The target is a D-Ala-D-Ala carboxypeptidase family metallohydrolase from Microbulbifer.

Target sequence: MIENPYFSNDELKCSCCGENKFNDNTLRRLIAVREQVGPMVISSGFRCEAYNTAKGYTQTHATGQAVDVRIAGGDALRVVGMAIRAGFTGVGVSQKGDWAGRFIHLDDLTADQAPRPAMWSY

Starting nanobody, numbered sequentially along the chain: QVQLVESGGGLVQAGGTLKLSCAASGSTISNMYLAWYRQAPGKQRELVASIFPNGRTNYADSVKGRFTISKDNAENTLYLRMNSLKPEDTAVYYCKAWAGPSPEDPTYWGQGTQVTVSS

Computed backbone of the complex, before any changes:
Amino acid sequence: MIENPYFSNDELKCSCCGENKFNDNTLRRLIAVREQVGPMVISSGFRCEAYNTAKGYTQTHATGQAVDVRIAGGDALRVVGMAIRAGFTGVGVSQKGDWAGRFIHLDDLTADQAPRPAMWSY
Amino acid sequence: QVQLVESGGGLVQAGGTLKLSCAASGSTISNMYLAWYRQAPGKQRELVASIFPNGRTNYADSVKGRFTISKDNAENTLYLRMNSLKPEDTAVYYCKAWAGPSPEDPTYWGQGTQVTVSS
Repeated sequence: MIENPYFSNDELKCSCCGENKFNDNTLRRLIAVREQVGPMVISSGFRCEAYNTAKGYTQTHATGQAVDVRIAGGDALRVVGMAIRAGFTGVGVSQKGDWAGRFIHLDDLTADQAPRPAMWSY
Repeated sequence: QVQLVESGGGLVQAGGTLKLSCAASGSTISNMYLAWYRQAPGKQRELVASIFPNGRTNYADSVKGRFTISKDNAENTLYLRMNSLKPEDTAVYYCKAWAGPSPEDPTYWGQGTQVTVSS
């Protein structure tokens, strides 16, 4: 992945196999968001196909174009706003329940990869 | 459990019209994201058109103005009306459904229908 001062290989790699195929253009967009909103906790970046299949997920995170950010409240709102401006096209919102468990999913999938633009709630 | 079956393909002369159907079973399509893809010989599968639950549509530049995607929720069927067909539209056409836009939502593919446009 592109060398940068904000995000490490360990933050973005698949928890299942340790592989990191995070997309460089997506990382550039994520860096742009980080520069505007400050530090973000990454709860998930690249996920390998085996992991997604075992969980019953689609391969969205296997594209390297998706990231889950542990964030809540007004900070989450700022992240979503900056992410849309940076070119993210998919936004998943988990903002119910305990503050510590809240997150925002971001992806920059194109319309030929998935139904985008789109927003959803968990 | 959801099944998608395409029909309406065939051989047609350039300039002709075809209407493809994708009949869904096992669940209703009203809240699904739906699309037509195509795959020409030696090429990767590409998006042709998509329709959102609210009726918003998207088209590939190569088909814009010639093809129309639509759906009938009561008949549980997705359609693609193809006008002014060209030889480069020759491909296997597939319908795809997403139960929702999230990574946790399942997706379904049809088996495809062949469209051949002769010059």

Every structure and every effect on binding described here is a computational prediction, not a measurement.

## Variant 1: P103I

Pro103, in the binder's CDR3, hydrogen-bonds through its backbone to target Thr58 and rests against Thr60, His105 and Trp120. Replacing it with isoleucine is expected to reduce affinity sharply, so the starting sequence remains the working design. The variant has no reliable binding pose. Proline restricts backbone rotation, and losing that restraint may unsettle the bonds to Thr58.

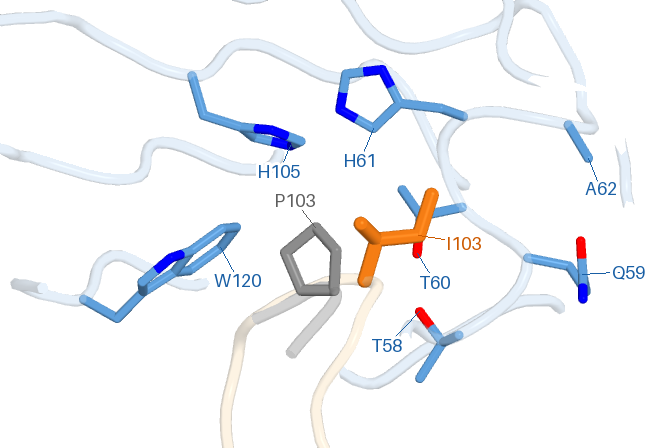
P103I laid onto the earlier pose near target Thr58, Thr60, His105 and Trp120, with the old side chain gray, the new one orange and target residues blue. The close-ups each come from a single predicted structure, whose polar contacts are dashed; the text goes by what most predictions agree on, which may be fewer bonds.

## Variant 2: N58D+W98F

Binder Asn58, in CDR2, has no lasting contact with the target, while Trp98, in CDR3, lies against target Ala114 and Pro115. Together the mutations are expected to reduce affinity greatly, and neither is kept. The complex cannot be modelled with confidence. The smaller ring may cover the target loop less well, though the added negative charge could also contribute.

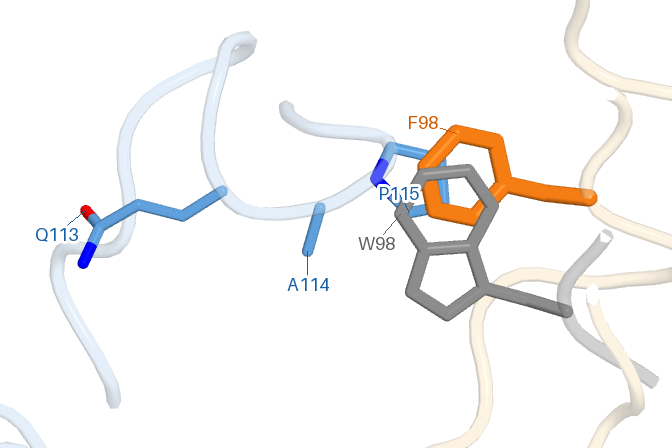
W98F beside target Gln113, Ala114 and Pro115.

## Variant 3: Y33L

The ring of Tyr33, in the binder's CDR1, sits against target Pro115. With leucine here, a large reduction in affinity is expected, and tyrosine stays. No dependable pose emerges. Aromatic faces pair well with proline rings, so the likely problem is that leucine, although hydrophobic, offers no flat surface.

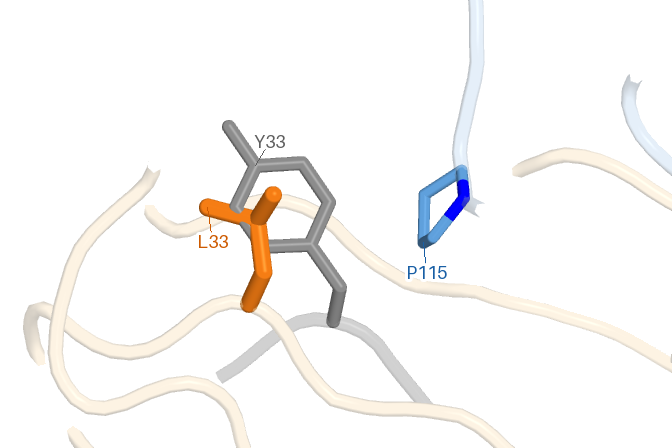
Y33L next to target Pro115.

## Variant 4: Y33R+F52K

Binder Tyr33 and Phe52, the latter in CDR2, both touch target Pro115. Exchanging them for arginine and lysine is expected to reduce affinity severely, and the pair is discarded. The binder's placement becomes uncertain. Flexible, charged chains are probably poor partners for a nonpolar proline, but the effects of the two mutations cannot be separated.

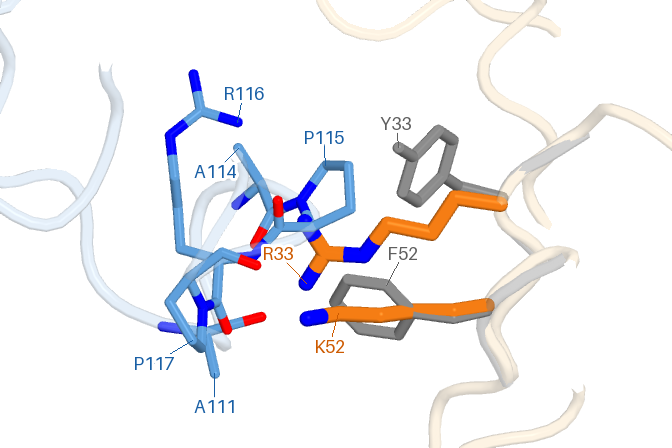
Y33R+F52K laid onto the earlier pose, with target Ala111, Ala114, Pro115, Arg116 and Pro117.

## Variant 5: F52I+D105G

Binder Phe52 contacts target Pro115, whereas Asp105, in CDR3, only grazes target Thr58. This combination is expected to reduce affinity by a wide margin, leaving the working design unchanged. It yields no trustworthy complex. Losing the ring at position 52 is one plausible cause, and a CDR3 loosened by glycine is another.

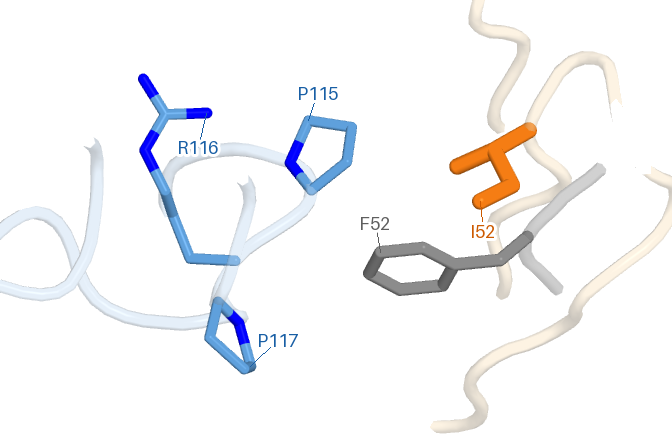
F52I near target Pro115, Arg116 and Pro117.

## Variant 6: P103S+D105G

Both mutations fall in the binder's CDR3, where Pro103 holds target Thr58 by backbone hydrogen bonds and Asp105 brushes the same residue. A steep reduction in affinity is expected, so both are dropped. The binder finds no well-defined position. Removing a proline while adding a glycine probably makes the loop more costly to order against the target.

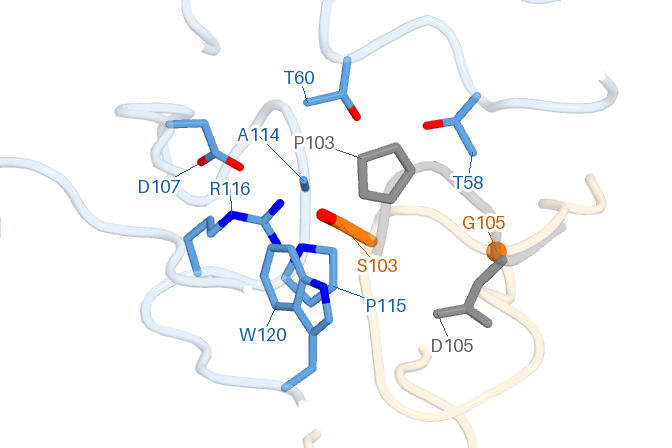
P103S+D105G laid onto the earlier pose, with target residues including Thr58, Thr60 and Trp120.

## Variant 7: F52T

Here binder Phe52, a partner of target Pro115, is changed alone. Threonine is expected to reduce affinity drastically and is not adopted. No credible pose remains. This isolates position 52 as important, presumably because a short, partly polar side chain cannot cover the proline as a ring does.

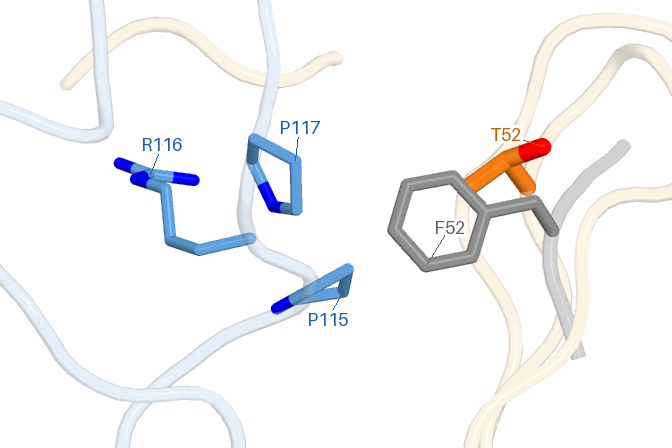
F52T beside target Pro115, Arg116 and Pro117.

## Variant 8: S102L

Ser102, in the binder's CDR3, lies against Trp120 on a target strand. Leucine is expected to reduce affinity, though less severely than the preceding mutations, and serine is retained. The pose is again uncertain. Leucine might seem a natural partner for tryptophan, and the contacts do not explain why it fares worse.

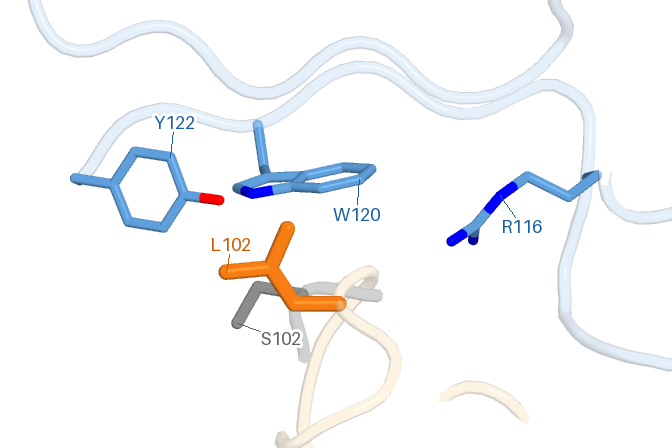
S102L laid onto the earlier pose near target Arg116, Trp120 and Tyr122.

## Variant 9: F52W

Binder Phe52, resting on target Pro115, becomes tryptophan. The mutation is expected to enhance affinity, and this variant becomes the working design. Trp52 keeps the Pro115 contact and also reaches target Arg116 and Pro117. The larger ring system probably helps by preserving an aromatic face while covering more of this proline-rich loop.

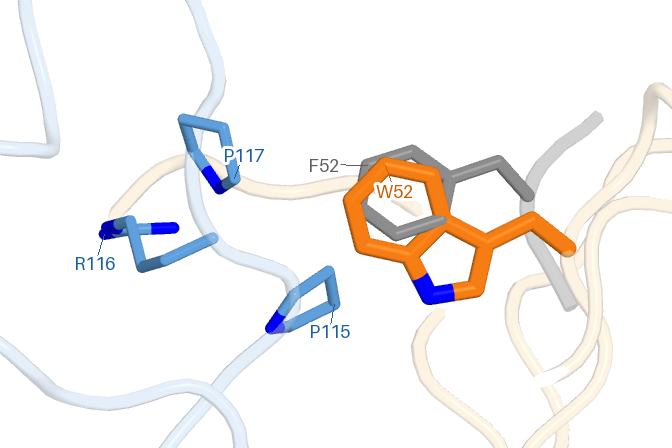
F52W alongside target Pro115, Arg116 and Pro117.

## Variant 10: P103F

Phenylalanine replaces binder Pro103, which bonds to target Thr58 and nestles against Thr60, His105 and Trp120. Relative to the working design with Trp52, this is expected to reduce affinity strongly, and it is set aside. The model settles on no convincing arrangement. Extra hydrophobic surface apparently cannot substitute for proline's compact shape and constrained backbone.

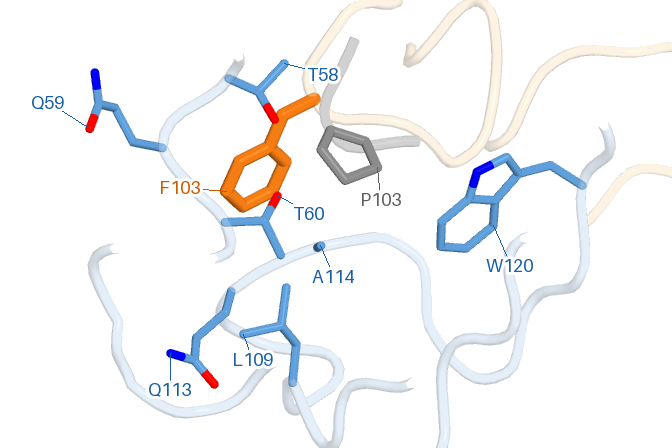
P103F among target residues including Thr58, Gln59, Thr60 and Trp120.

## Variant 11: W98T

Binder Trp98 covers target Ala114 and Pro115. From threonine in its place, a major reduction in affinity is expected, so tryptophan stays. The bound position is no longer well determined. This single mutation shows that Trp98 matters in the model, probably because its broad ring supplies packing that a short side chain cannot.

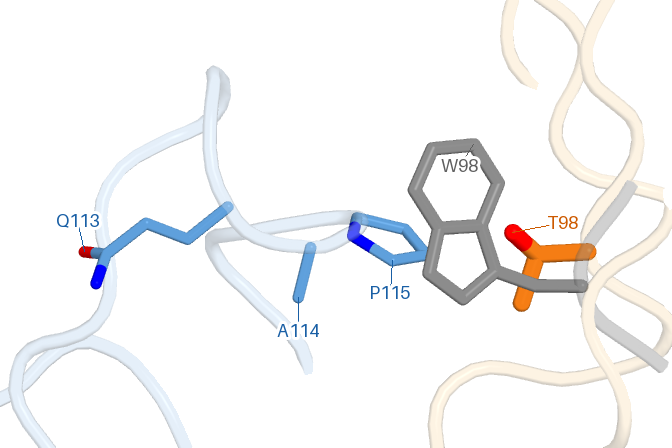
W98T near target Gln113, Ala114 and Pro115.

## Variant 12: S102T+P103Y

Binder Ser102 and Pro103 both touch target Trp120, and Pro103 also makes the backbone bonds to Thr58. Mutating these neighbors is expected to reduce affinity heavily, and neither change carries forward. No reliable complex is obtained. Given the single mutations at position 103, losing proline could be enough to explain this, which leaves threonine's effect unknown.

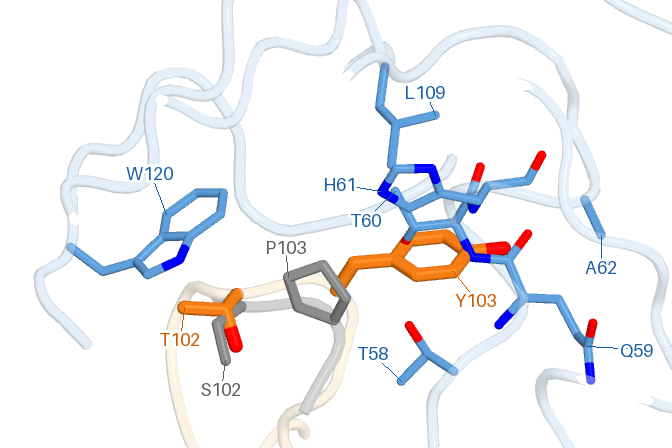
S102T+P103Y laid onto the earlier pose, with target residues including Thr58, Thr60, His61 and Trp120.

## Variant 13: W52L

Binder Trp52 spans target Pro115, Arg116 and Pro117. Substituting leucine is expected to reduce affinity markedly, and the working design keeps Trp52. The variant lacks a dependable pose. With phenylalanine and tryptophan accommodated, but neither threonine nor leucine, the position seems to need an aromatic face and not merely a hydrophobic group.

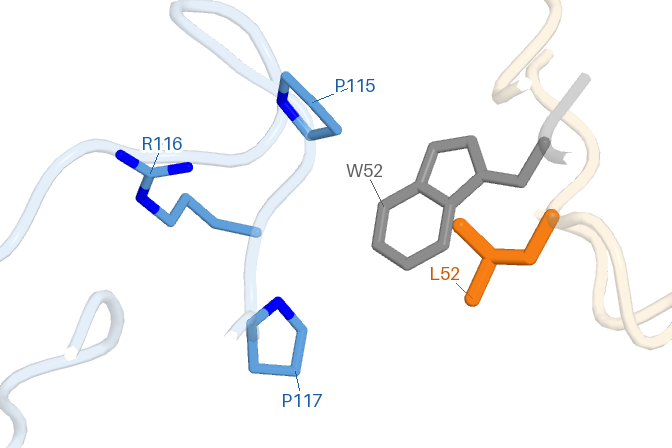
W52L next to target Pro115, Arg116 and Pro117.

## Variant 14: P103M

Methionine takes the place of binder Pro103, amid target Thr58, Thr60, His105 and Trp120. Affinity is expected to be greatly reduced, so proline remains. The binder cannot be placed with any certainty. Since branched, aromatic and now flexible side chains all do poorly, the requirement is probably for proline's own geometry.

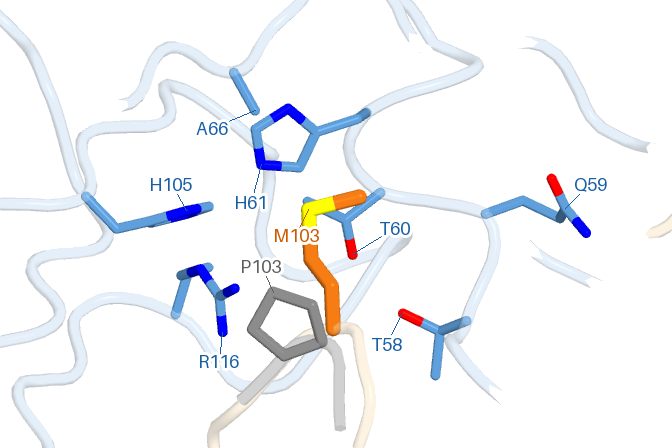
P103M laid onto the earlier pose near target Thr58, Thr60, His61 and His105.

## Variant 15: P101A+P103R

Pro101, in the binder's CDR3, makes a backbone hydrogen bond to target Arg116 and touches Ala118 and Trp120, while Pro103 bonds to Thr58. Replacing both is expected to reduce affinity dramatically, and the variant is abandoned. No clear binding mode emerges. Because losing Pro103 alone is so damaging, this says little about position 101.

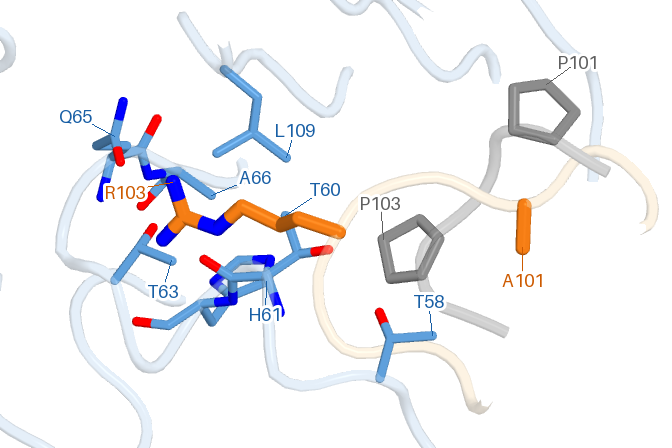
P101A+P103R laid onto the earlier pose, with target residues including Thr58, Thr60 and His61.

## Variant 16: Y33F+P101L

Binder Tyr33 rests on target Pro115, and Pro101 contacts target Arg116, Ala118 and Trp120. The pair of mutations is expected to enhance affinity greatly, and both join Trp52 in the working design.

Phe33 still meets Pro115. Leu101 gives up the Arg116 hydrogen bond and the Ala118 contact, and now touches Pro115 as well as Trp120. Its neighbors adjust: Ser102 gains target Tyr122, while Pro103 loses Trp120 and Glu104 loses Tyr122. Leucine may form a useful nonpolar bridge between the target's loop and strand, while phenylalanine preserves the ring at position 33. Neither is tested alone, so the gain belongs to the pair.

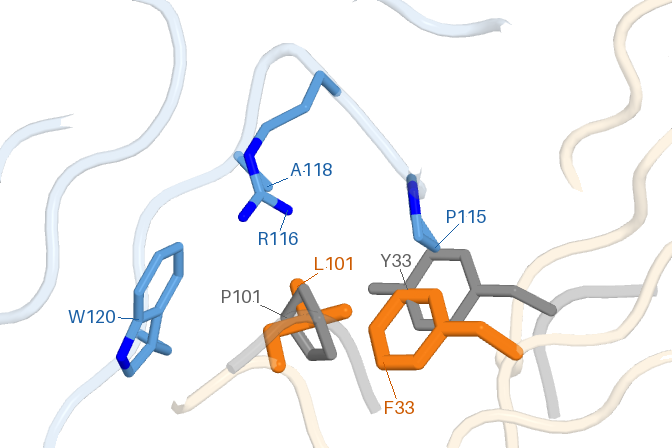
Y33F+P101L with target Pro115, Arg116, Ala118 and Trp120.

## Variant 17: L101R+S102Y

Binder Leu101 lies against target Pro115 and Trp120, and Ser102 against Trp120 and Tyr122. Arginine and tyrosine at these positions are expected to reduce affinity very substantially, so the working design stands. The pose becomes unreliable. Arginine would bring a charge into a nonpolar contact near target Arg116, and tyrosine's rigid ring may fit poorly. Either could be responsible.

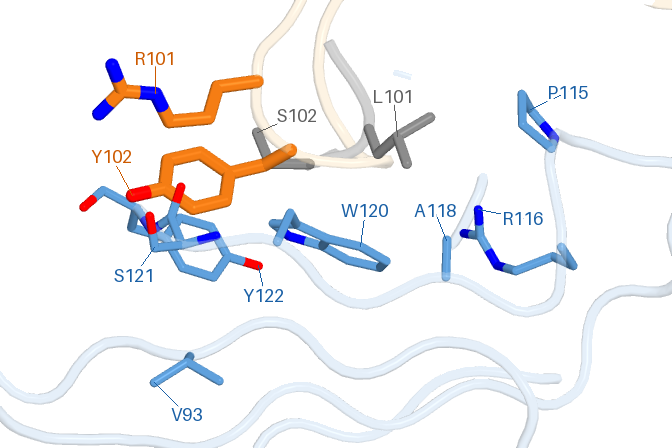
L101R+S102Y laid onto the earlier pose, with target residues including Pro115, Arg116, Trp120 and Tyr122.

## Variant 18: R56E+S102R

Arg56, in the binder's CDR2, just skims target Pro117, while Ser102 touches target Trp120 and Tyr122. These mutations are expected to reduce affinity and are not carried forward. Glu56 makes no consistent target contact, but Arg102 keeps both aromatic partners, so a long side chain can fit there. The contacts give no clear explanation for the loss, which could come from either change in charge.

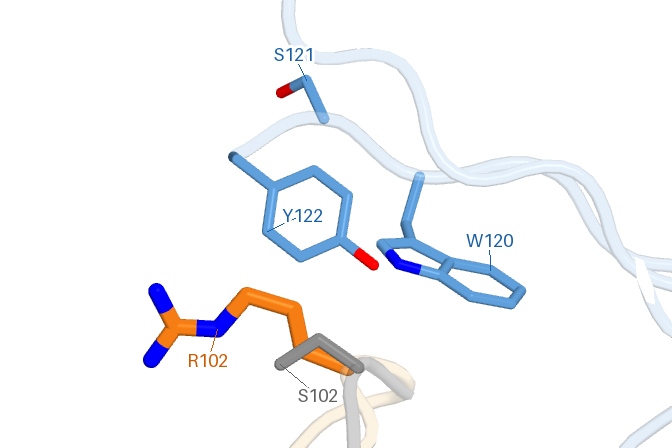
S102R beside target Trp120, Ser121 and Tyr122.

## What the target wants

The best design overall is variant 16, carrying Y33F+F52W+P101L. It is expected to have much higher affinity than the starting nanobody, although its modelled interface is only moderately confident.

Final sequence: QVQLVESGGGLVQAGGTLKLSCAASGSTISNMFLAWYRQAPGKQRELVASIWPNGRTNYADSVKGRFTISKDNAENTLYLRMNSLKPEDTAVYYCKAWAGLSPEDPTYWGQGTQVTVSS

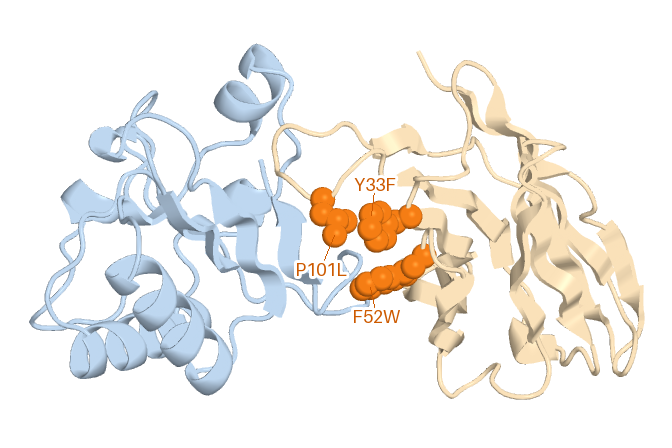
The final complex, with the target pale blue, the binder pale orange and the side chains changed by Y33F+F52W+P101L as orange spheres.

The predictions favor surrounding target Pro115 with broad, nonpolar side chains. Binder Phe33, Trp52, Trp98 and Leu101 all meet it. Position 33 needs a ring but can do without the hydroxyl. Position 52 does best with tryptophan, although in the final model it no longer reaches Arg116 or Pro117. Tryptophan is also preferred at 98. Leucine at 101, which also touches target Trp120, is favored in combination with Phe33.

Further along CDR3, the predictions favor keeping Pro103, whose backbone bonds to target Thr58 and which, in the final design, rests against His61, His105 and Tyr122. No variant improves on Ser102 beside target Trp120 and Tyr122. Binder Glu104 touches target Tyr57, and framework residues Tyr37 and Leu47 engage target Asp112, through a hydrogen bond to its backbone and through packing respectively. These positions are never varied, so their preferences are unknown.

The changes to avoid, by these predictions, are replacing Pro103 and trading the aromatic rings around target Pro115 for aliphatic or small polar side chains. Charged residues around that proline also look unfavorable, though they appear only in double mutants.